A helical minibinder against a Caenorhabditis remanei MATH domain-containing protein

The target sequence, from a MATH domain-containing protein of C. remanei: MINDEYLESIAVVSMMLLDPEGFRRKMETDEEFRKKQMAWYEKQKAVYAEEERLEKEMKKKCNLKEKVEELDPKALEMAEKKKERNKRSRENKKKKKLIQKEAEAVKKMDSDANRSDEIRNIND

The starting design, an 87-residue minibinder: DKRKIVKKGLKELMKLTLKLQSIDDDDDDDDAKALRKLIRDVIETMYEILKYLLNDDDDDDDDDDEEMKKKMKKMQKYHFKAFQKFL

Backbone model:
Amino acid sequence: MINDEYLESIAVVSMMLLDPEGFRRKMETDEEFRKKQMAWYEKQKAVYAEEERLEKEMKKKCNLKEKVEELDPKALEMAEKKKERNKRSRENKKKKKLIQKEAEAVKKMDSDANRSDEIRNIND
Amino acid sequence: DKRKIVKKGLKELMKLTLKLQSIDDDDDDDDAKALRKLIRDVIETMYEILKYLLNDDDDDDDDDDEEMKKKMKKMQKYHFKAFQKFL
């Protein structure tokens, strides 16, 4: 169910990026497609507006919690330690993604090199 | 079911990668730069989702489920932004 929404989103985004004139034409000629896309757009617009409202509300609550945490330095110390641990975990994930992205880019350059014998930009 | 999503994701990823290759990297036009960036960002996000789907068999990690939700929301945001520009 959630996966079906993702599949539809991928298809629409690909159409907009690969063939934007075709997407515009389909929006103009296919009333059912247009209705579905406009309904989705309005739904997402409402979701993002609610997220913005909630983010504003959480900012106000965080300001109140910061005042309480200033009164309890022990809780502050524990939160800082946890934050640094999360930062390291994120850096390791970024490094892994970079290596994999680099490996795929090299694989793609191999395909392009078959077309062109010139080496232009290999120092990565 | 998972295979269907992975297969479709790979197909669209390949199409977008070919589109990115066809766009001239030397083009300094702001619209061309924005288009290349958007395509690259979409490719990156789709690739990250595919990686997660292929790794799901190791799944005792709740943090990975939250990360997957974030990636899908990110993809929806790119979809929304691209659609908003068409309007």
């Amino acid at each position: 169910m959630i996966n079906d929404e993702y599949l539809e989103s991928i298809a629409v985004v690909s159409m907009m990026l690969l063939d934007p004139e075709g997407f515009r034409r389909k929006m103009e000629t296919d009333e059912e497609f247009r209705k579905k896309q406009m309904a989705w757009y309005e739904k997402q617009k409402a979701v993002y507006a609610e997220e913005e409202r909630l983010e504003k509300e959480m900012k106000k609550k965080c300001n109140l919690k910061e005042k309480v945490e200033e009164l309890d330095p022990k809780a502050l110390e524990m939160a800082e330690k946890k934050k640094e641990r999360n930062k390291r975990s994120r850096e390791n994930k970024k490094k892994k993604k970079l290596i994999q992205k680099e490996a795929e880019a090299v694989k793609k350059m191999d395909s392009d090199a078959n077309r062109s014998d010139e080496i232009r930009n290999i120092n990565d | 079911d998972k295979r269907k999503i992975v297969k479709k994701g790979l197909k669209e990823l390949m199409k977008l990668t070919l589109k990115l290759q066809s766009i001239d990297d030397d083009d300094d036009d702001d619209d061309a730069k924005a288009l290349r960036k958007l395509i690259r960002d979409v490719i990156e996000t789709m690739y990250e989702i595919l990686k997660y789907l292929l790794n799901d068999d190791d799944d005792d990690d709740d943090d990975d489920d939250e990360e997957m939700k974030k990636k899908m929301k990110k993809m929806q945001k790119y979809h929304f932004k691209a659609f908003q520009k068409f309007l």

Every complex described here is a computed model, and every outcome is a prediction drawn from it rather than a measurement.

The site is mostly helical. The target's first helix presents a nonpolar stripe that includes Y6, L7, I10, V13, L17 and L18, and binder helices 1 and 2 lie against it. Binder helix 3 runs from the start of this stripe to an aromatic and methionine-rich surface around target M16, F23, M27, W40, Y41 and Y48. Each variant is made from the best design so far and compared with it.

1. Once H79Y and L87F are made, the predicted interaction with the target is undermined. Binder H79 hydrogen-bonds to target S9 amid V12, V13, M16 and W40. Tyrosine keeps these neighbours but bonds to target Q37 instead, while binder position 87 moves from target Y41 to M38. Either the lost serine bond or the altered terminal contact could be responsible.

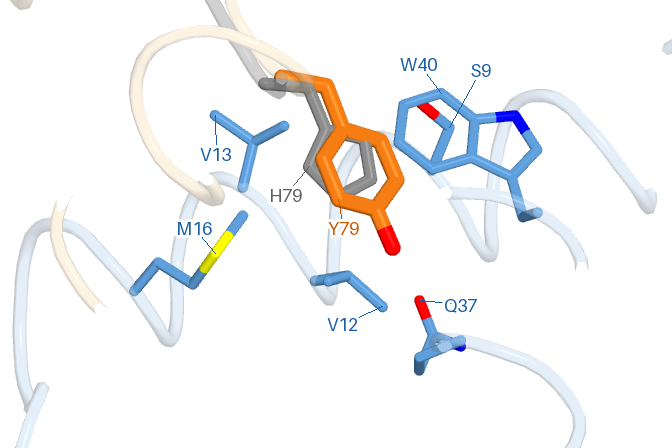
Binder swap H79Y, with the old side chain gray, the new one orange, and target S9, V12, V13, M16, Q37 and W40 blue. Each close-up shows one of several predicted models, with close polar atoms joined by dashes; the description keeps to bonds found in a majority of the models.

2. The K77P and F80L variant is set against the starting design, and its computed binding is inferior. Binder K77 originally rests on target Y48 and forms a backbone hydrogen bond with it, while binder F80 nestles among target Y41, Q44, K45 and Y48. The variant cannot be placed reliably. Proline may distort helix 3, and leucine may cover less of the surface than the aromatic ring does.

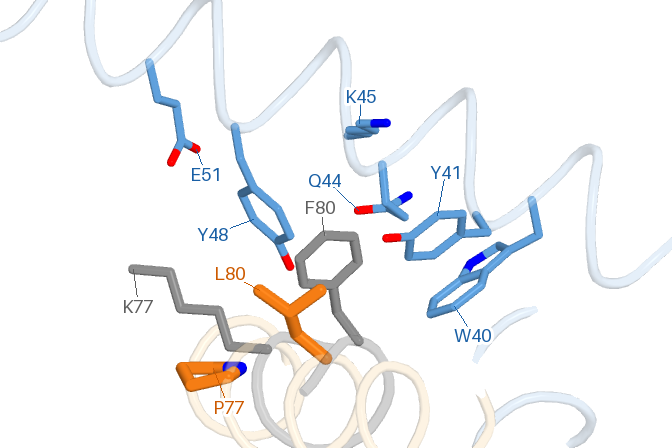
F80L and K77P, laid onto the earlier pose, beside target Y41, Q44, K45, Y48 and E51.

3. In the model, E48L with F80K seems to hurt binding. Binder E48 has no lasting contact with the target, whereas binder F80 sits against target Y41 and Y48. A lysine there would remove the ring and bring positive charge near target K45. That is a plausible cause, but the variant's position is uncertain and E48L may contribute.

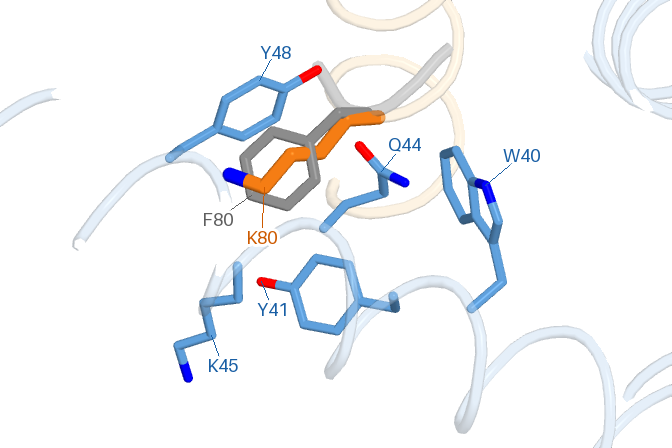
F80K, laid onto the earlier pose, among target W40, Y41, Q44, K45 and Y48.

4. Introducing I49L and H79M into the binder weakens predicted binding. Leucine 49 still touches target Y6. Methionine 79 stays among target S9, V12, V13 and W40, but loses the S9 hydrogen bond and the M16 contact, and the binder shifts. A flexible nonpolar chain may be a poor substitute for a polar ring here, although the two swaps are not separated.

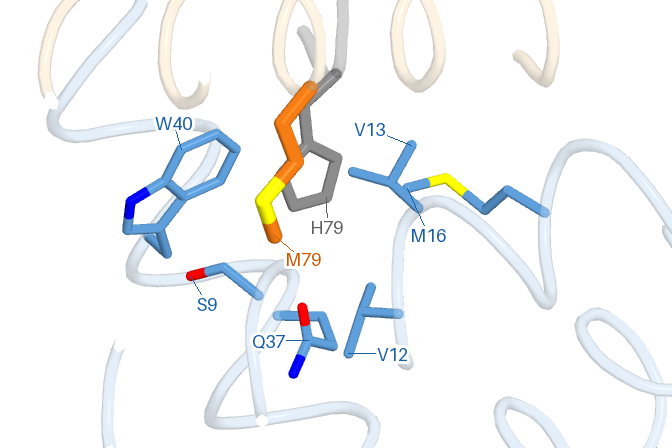
H79M near target S9, V12, V13, M16, Q37 and W40.

5. M46P seems to diminish modelled affinity. Binder M46, within helix 2, leans on target I10, and with proline the binder finds no dependable placement. Proline lacks the backbone NH that a helix needs, so the swap probably disturbs the helix as well as removing a nonpolar contact.

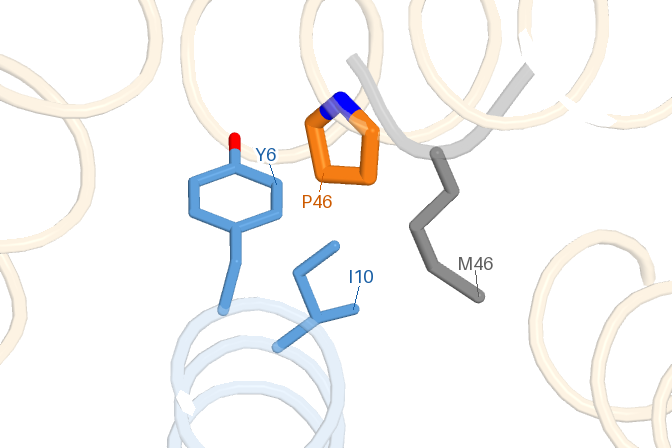
M46P, laid onto the earlier pose, next to target Y6 and I10.

6. F86Y is predicted to make little or no difference to binding. The ring keeps target F23 and R24 and exchanges M16 and P20 for M27. As the binder shifts, it gives up some contacts along the target's first helix and gains others, including a hydrogen bond from binder H79 to target Q37. These changes may offset one another, and the swap is not kept.

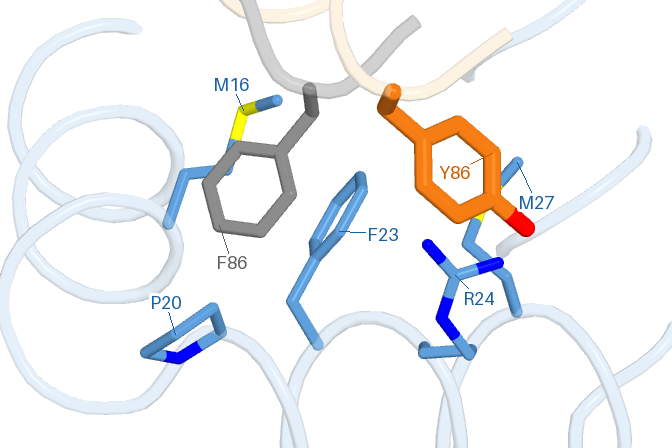
F86Y beside target M16, P20, F23, R24 and M27.

7. Once K19P is made, the modelled interaction is weakened. Binder position 19 no longer rests on target L18, and the binder moves. Its L13 reaches target S14, but its K8 and E12 lose their hold on target L7, I10 and S14. Losses so far along helix 1 suggest that proline alters how the whole helix lies.

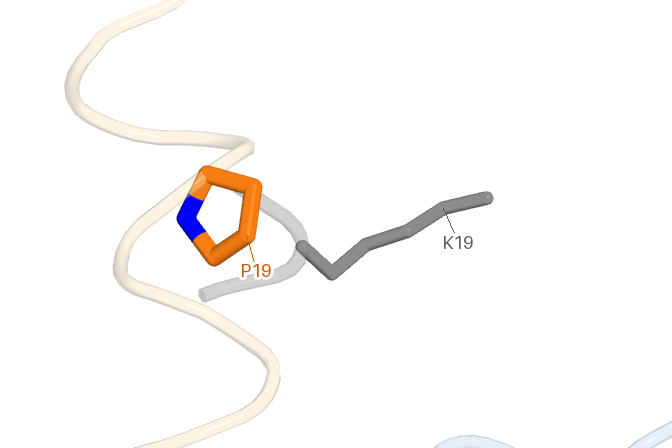
K19P, with the old binder laid onto the new pose and no target residue close enough to draw.

8. The E12L and K77R variant is set against the starting design, and its predicted binding is superior. Leucine 12 gives up glutamate's contact with target I10 and its hydrogen bond to S14, and simply rests against that serine. Arginine 77 stays on target Y48, without the backbone hydrogen bond, and adds a salt bridge to target E51. Elsewhere some contacts lapse, while binder M72 meets target I10, binder Q76 meets target Y6, and binder H79 bonds to target Q37. The new charge pair is an appealing explanation, but neither swap is tested alone. Both are carried forward.

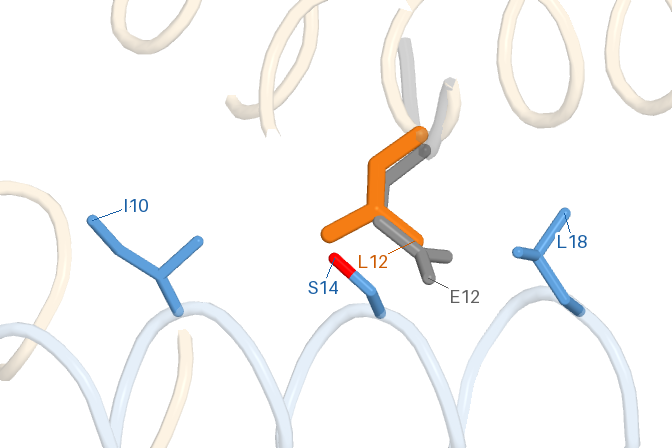
E12L, with the old binder laid onto the new pose, near target I10, S14 and L18.

9. Combining L12E with F83H seems to hurt computed binding. The restored glutamate regains its hydrogen bond to target S14. Binder F83 is surrounded by target M16, F23, M27, Q37, M38 and Y41, and histidine loses F23, M27 and M38 while picking up W40. In the shifted complex it also takes over the bond to target Q37 from binder H79. A smaller polar ring probably suits this greasy pocket less well, though the reversal at 12 may share the blame.

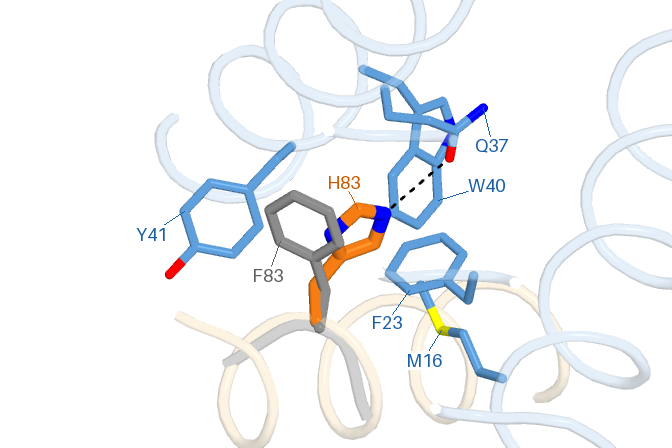
F83H, with the old binder laid onto the new pose, among target M16, F23, Q37, W40 and Y41.

10. Placing M75R and L87Q in the binder greatly weakens predicted binding. Binder M75 lies on target I10 and V13, and binder L87 on target Y41. No trustworthy arrangement emerges for the variant. Both swaps put polar groups where nonpolar ones made contact, and burying arginine's charge against the stripe would likely be costly.

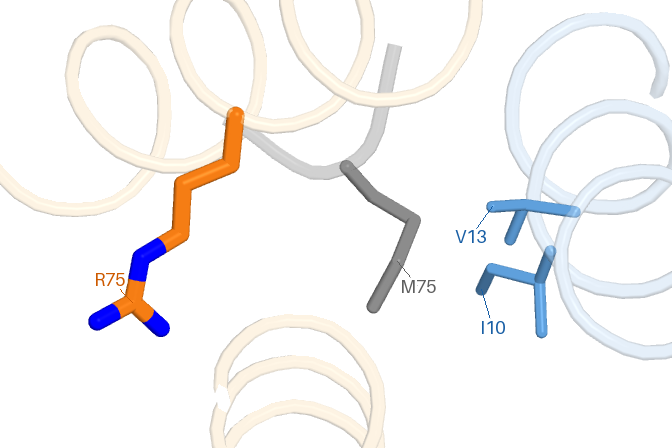
M75R, laid onto the earlier pose, against target I10 and V13.

11. F80Y seems to leave modelled affinity intact. Tyrosine meets the same target residues as phenylalanine: Y41, Q44, K45 and Y48. The ring apparently does the work, and the added hydroxyl is tolerated without clear benefit. The best design so far retains F80.

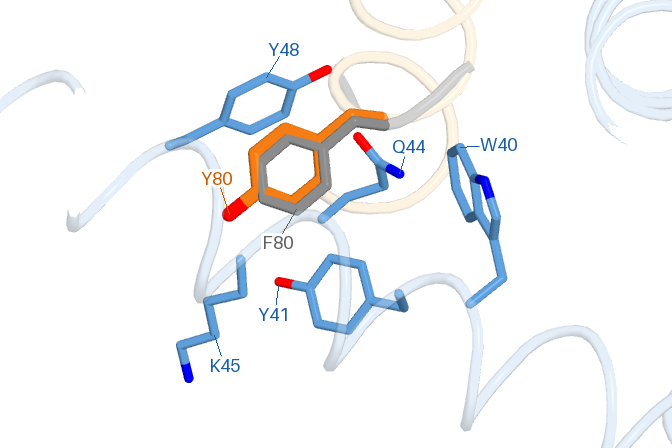
F80Y among target W40, Y41, Q44, K45 and Y48.

12. D63R with H79F is expected to impair binding severely. In the best design so far, binder D63 forms a salt bridge with target R90, outside the main site, and binder H79 hydrogen-bonds to target S9 and Q37. Arginine would face a like charge, and phenylalanine can make neither hydrogen bond. The model gives no firm placement, so either loss, or both, may matter.

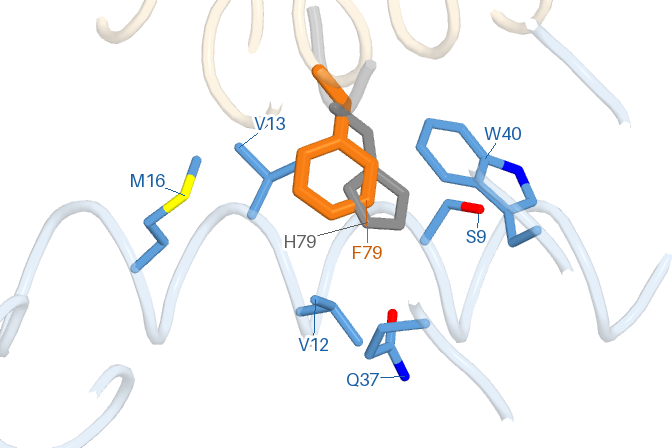
H79F near target S9, V12, V13, M16, Q37 and W40.

13. Once D1S is made, the predicted interaction is strengthened. Neither aspartate nor serine at the binder's N-terminus touches the target consistently, so the contacts do not explain the gain. The swap joins E12L and K77R in the best design so far.

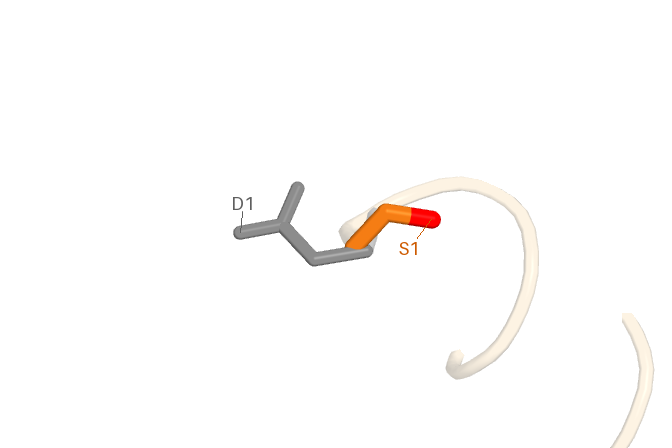
D1S, with the old binder laid onto the new pose and no target residue near enough to show.

14. The L12Y and M75I variant is set against the best design so far, and its modelled binding is inferior. Tyrosine 12 spreads across target I10, A11 and S14, where leucine touches only S14. Isoleucine 75 keeps target I10 but trades V13 for S9. The shorter, branched chain may fit the stripe less well than methionine, or the tyrosine may be too bulky.

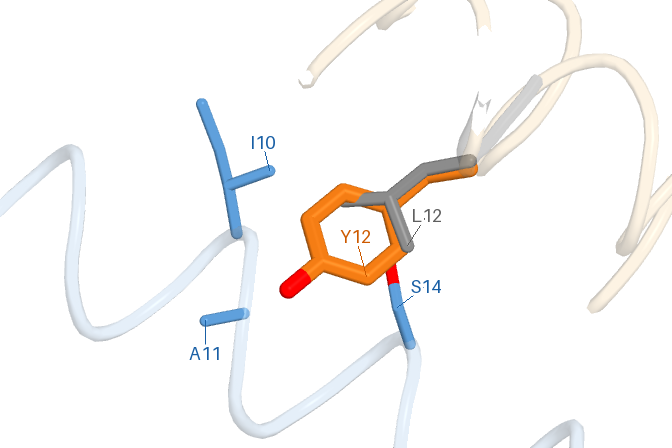
L12Y, with the old binder laid onto the new pose, beside target I10, A11 and S14.

15. In the prediction, I5R seems to hurt binding. Arginine keeps the contact with target L7 and adds a salt bridge to target D4. Some nonpolar contacts form elsewhere, but binder M72 leaves target I10, and binder H79 loses its bond to target Q37. A salt bridge at the edge of a site competes with water and may be worth too little to offset such losses.

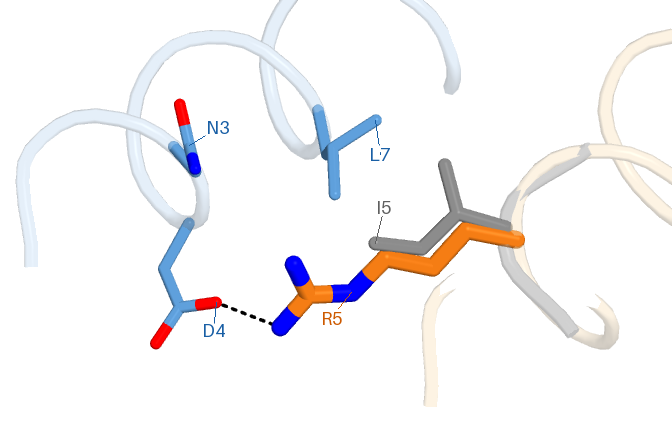
I5R, with the old binder laid onto the new pose, near target N3, D4 and L7.

16. Q76N in the binder weakens computed binding. Glutamine rests on target Y6, whereas the shorter asparagine hydrogen-bonds to target Q44 and Y48. The binder shifts, and its H79 gains contact with target V13 and M16 but again loses the Q37 bond. The new polar contacts apparently do not repay what is displaced.

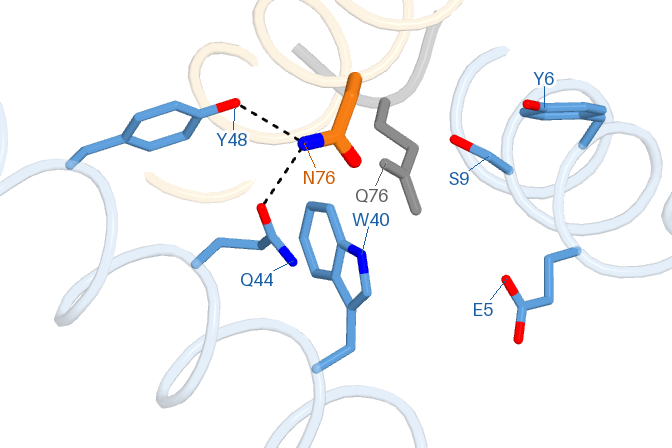
Q76N near target Y6, S9, W40, Q44 and Y48.

17. K2M with M68L seems to enhance predicted affinity. Binder position 2 has no persistent target contact before or after, and leucine 68 only grazes target I2, where methionine makes no stable contact. The binder settles somewhat differently, but these contacts explain little and neither swap can be credited alone. Both are kept.

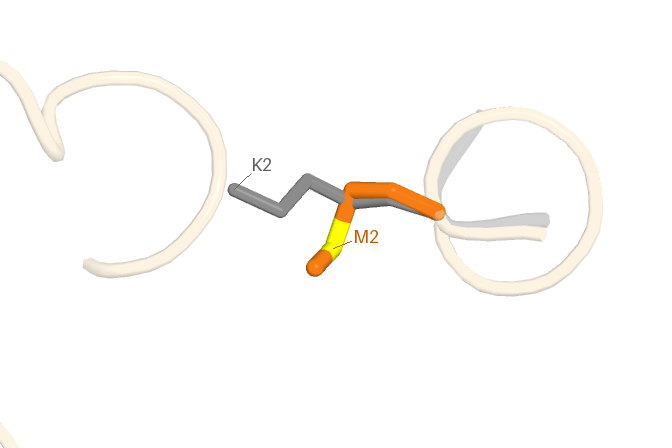
K2M, with the old binder laid onto the new pose and no target residue within drawing range.

The best design overall carries D1S, K2M, E12L, M68L and K77R. It is predicted to bind far better than the starting design, and its interface is modelled with confidence.

Its sequence: SMRKIVKKGLKLLMKLTLKLQSIDDDDDDDDAKALRKLIRDVIETMYEILKYLLNDDDDDDDDDDEELKKKMKKMQRYHFKAFQKFL

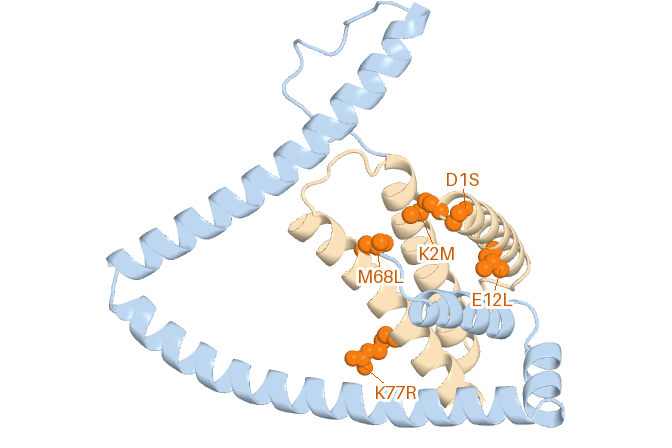
The whole final complex, with the target pale blue, the binder pale orange, and side chains that differ from the start as orange spheres.

For this target, the predictions favor an interface carried mainly by binder helix 3. They favor phenylalanine at 83, in the pocket lined by target M16, F23, M27 and M38, and accept phenylalanine or tyrosine at binder 80 and 86. Histidine appears to suit 79, where it links target S9 and Q37, though its replacements all come with a second swap. Glutamine is preferred to asparagine at 76, and arginine at 77, facing target E51, is favored together with leucine at 12. Nonpolar binder side chains, including I5, L16, L38, I39, V42, M72 and M75, cover the target's stripe. Changes with little or no direct contact, at binder 1 and at 2 with 68, also improve the prediction for reasons that remain unclear.

The predictions disfavor variants that put proline within a helix, or charged and polar side chains at binder 5, 75, 80 or 83. They also caution against adding a salt bridge or hydrogen bond at the expense of contacts already in place.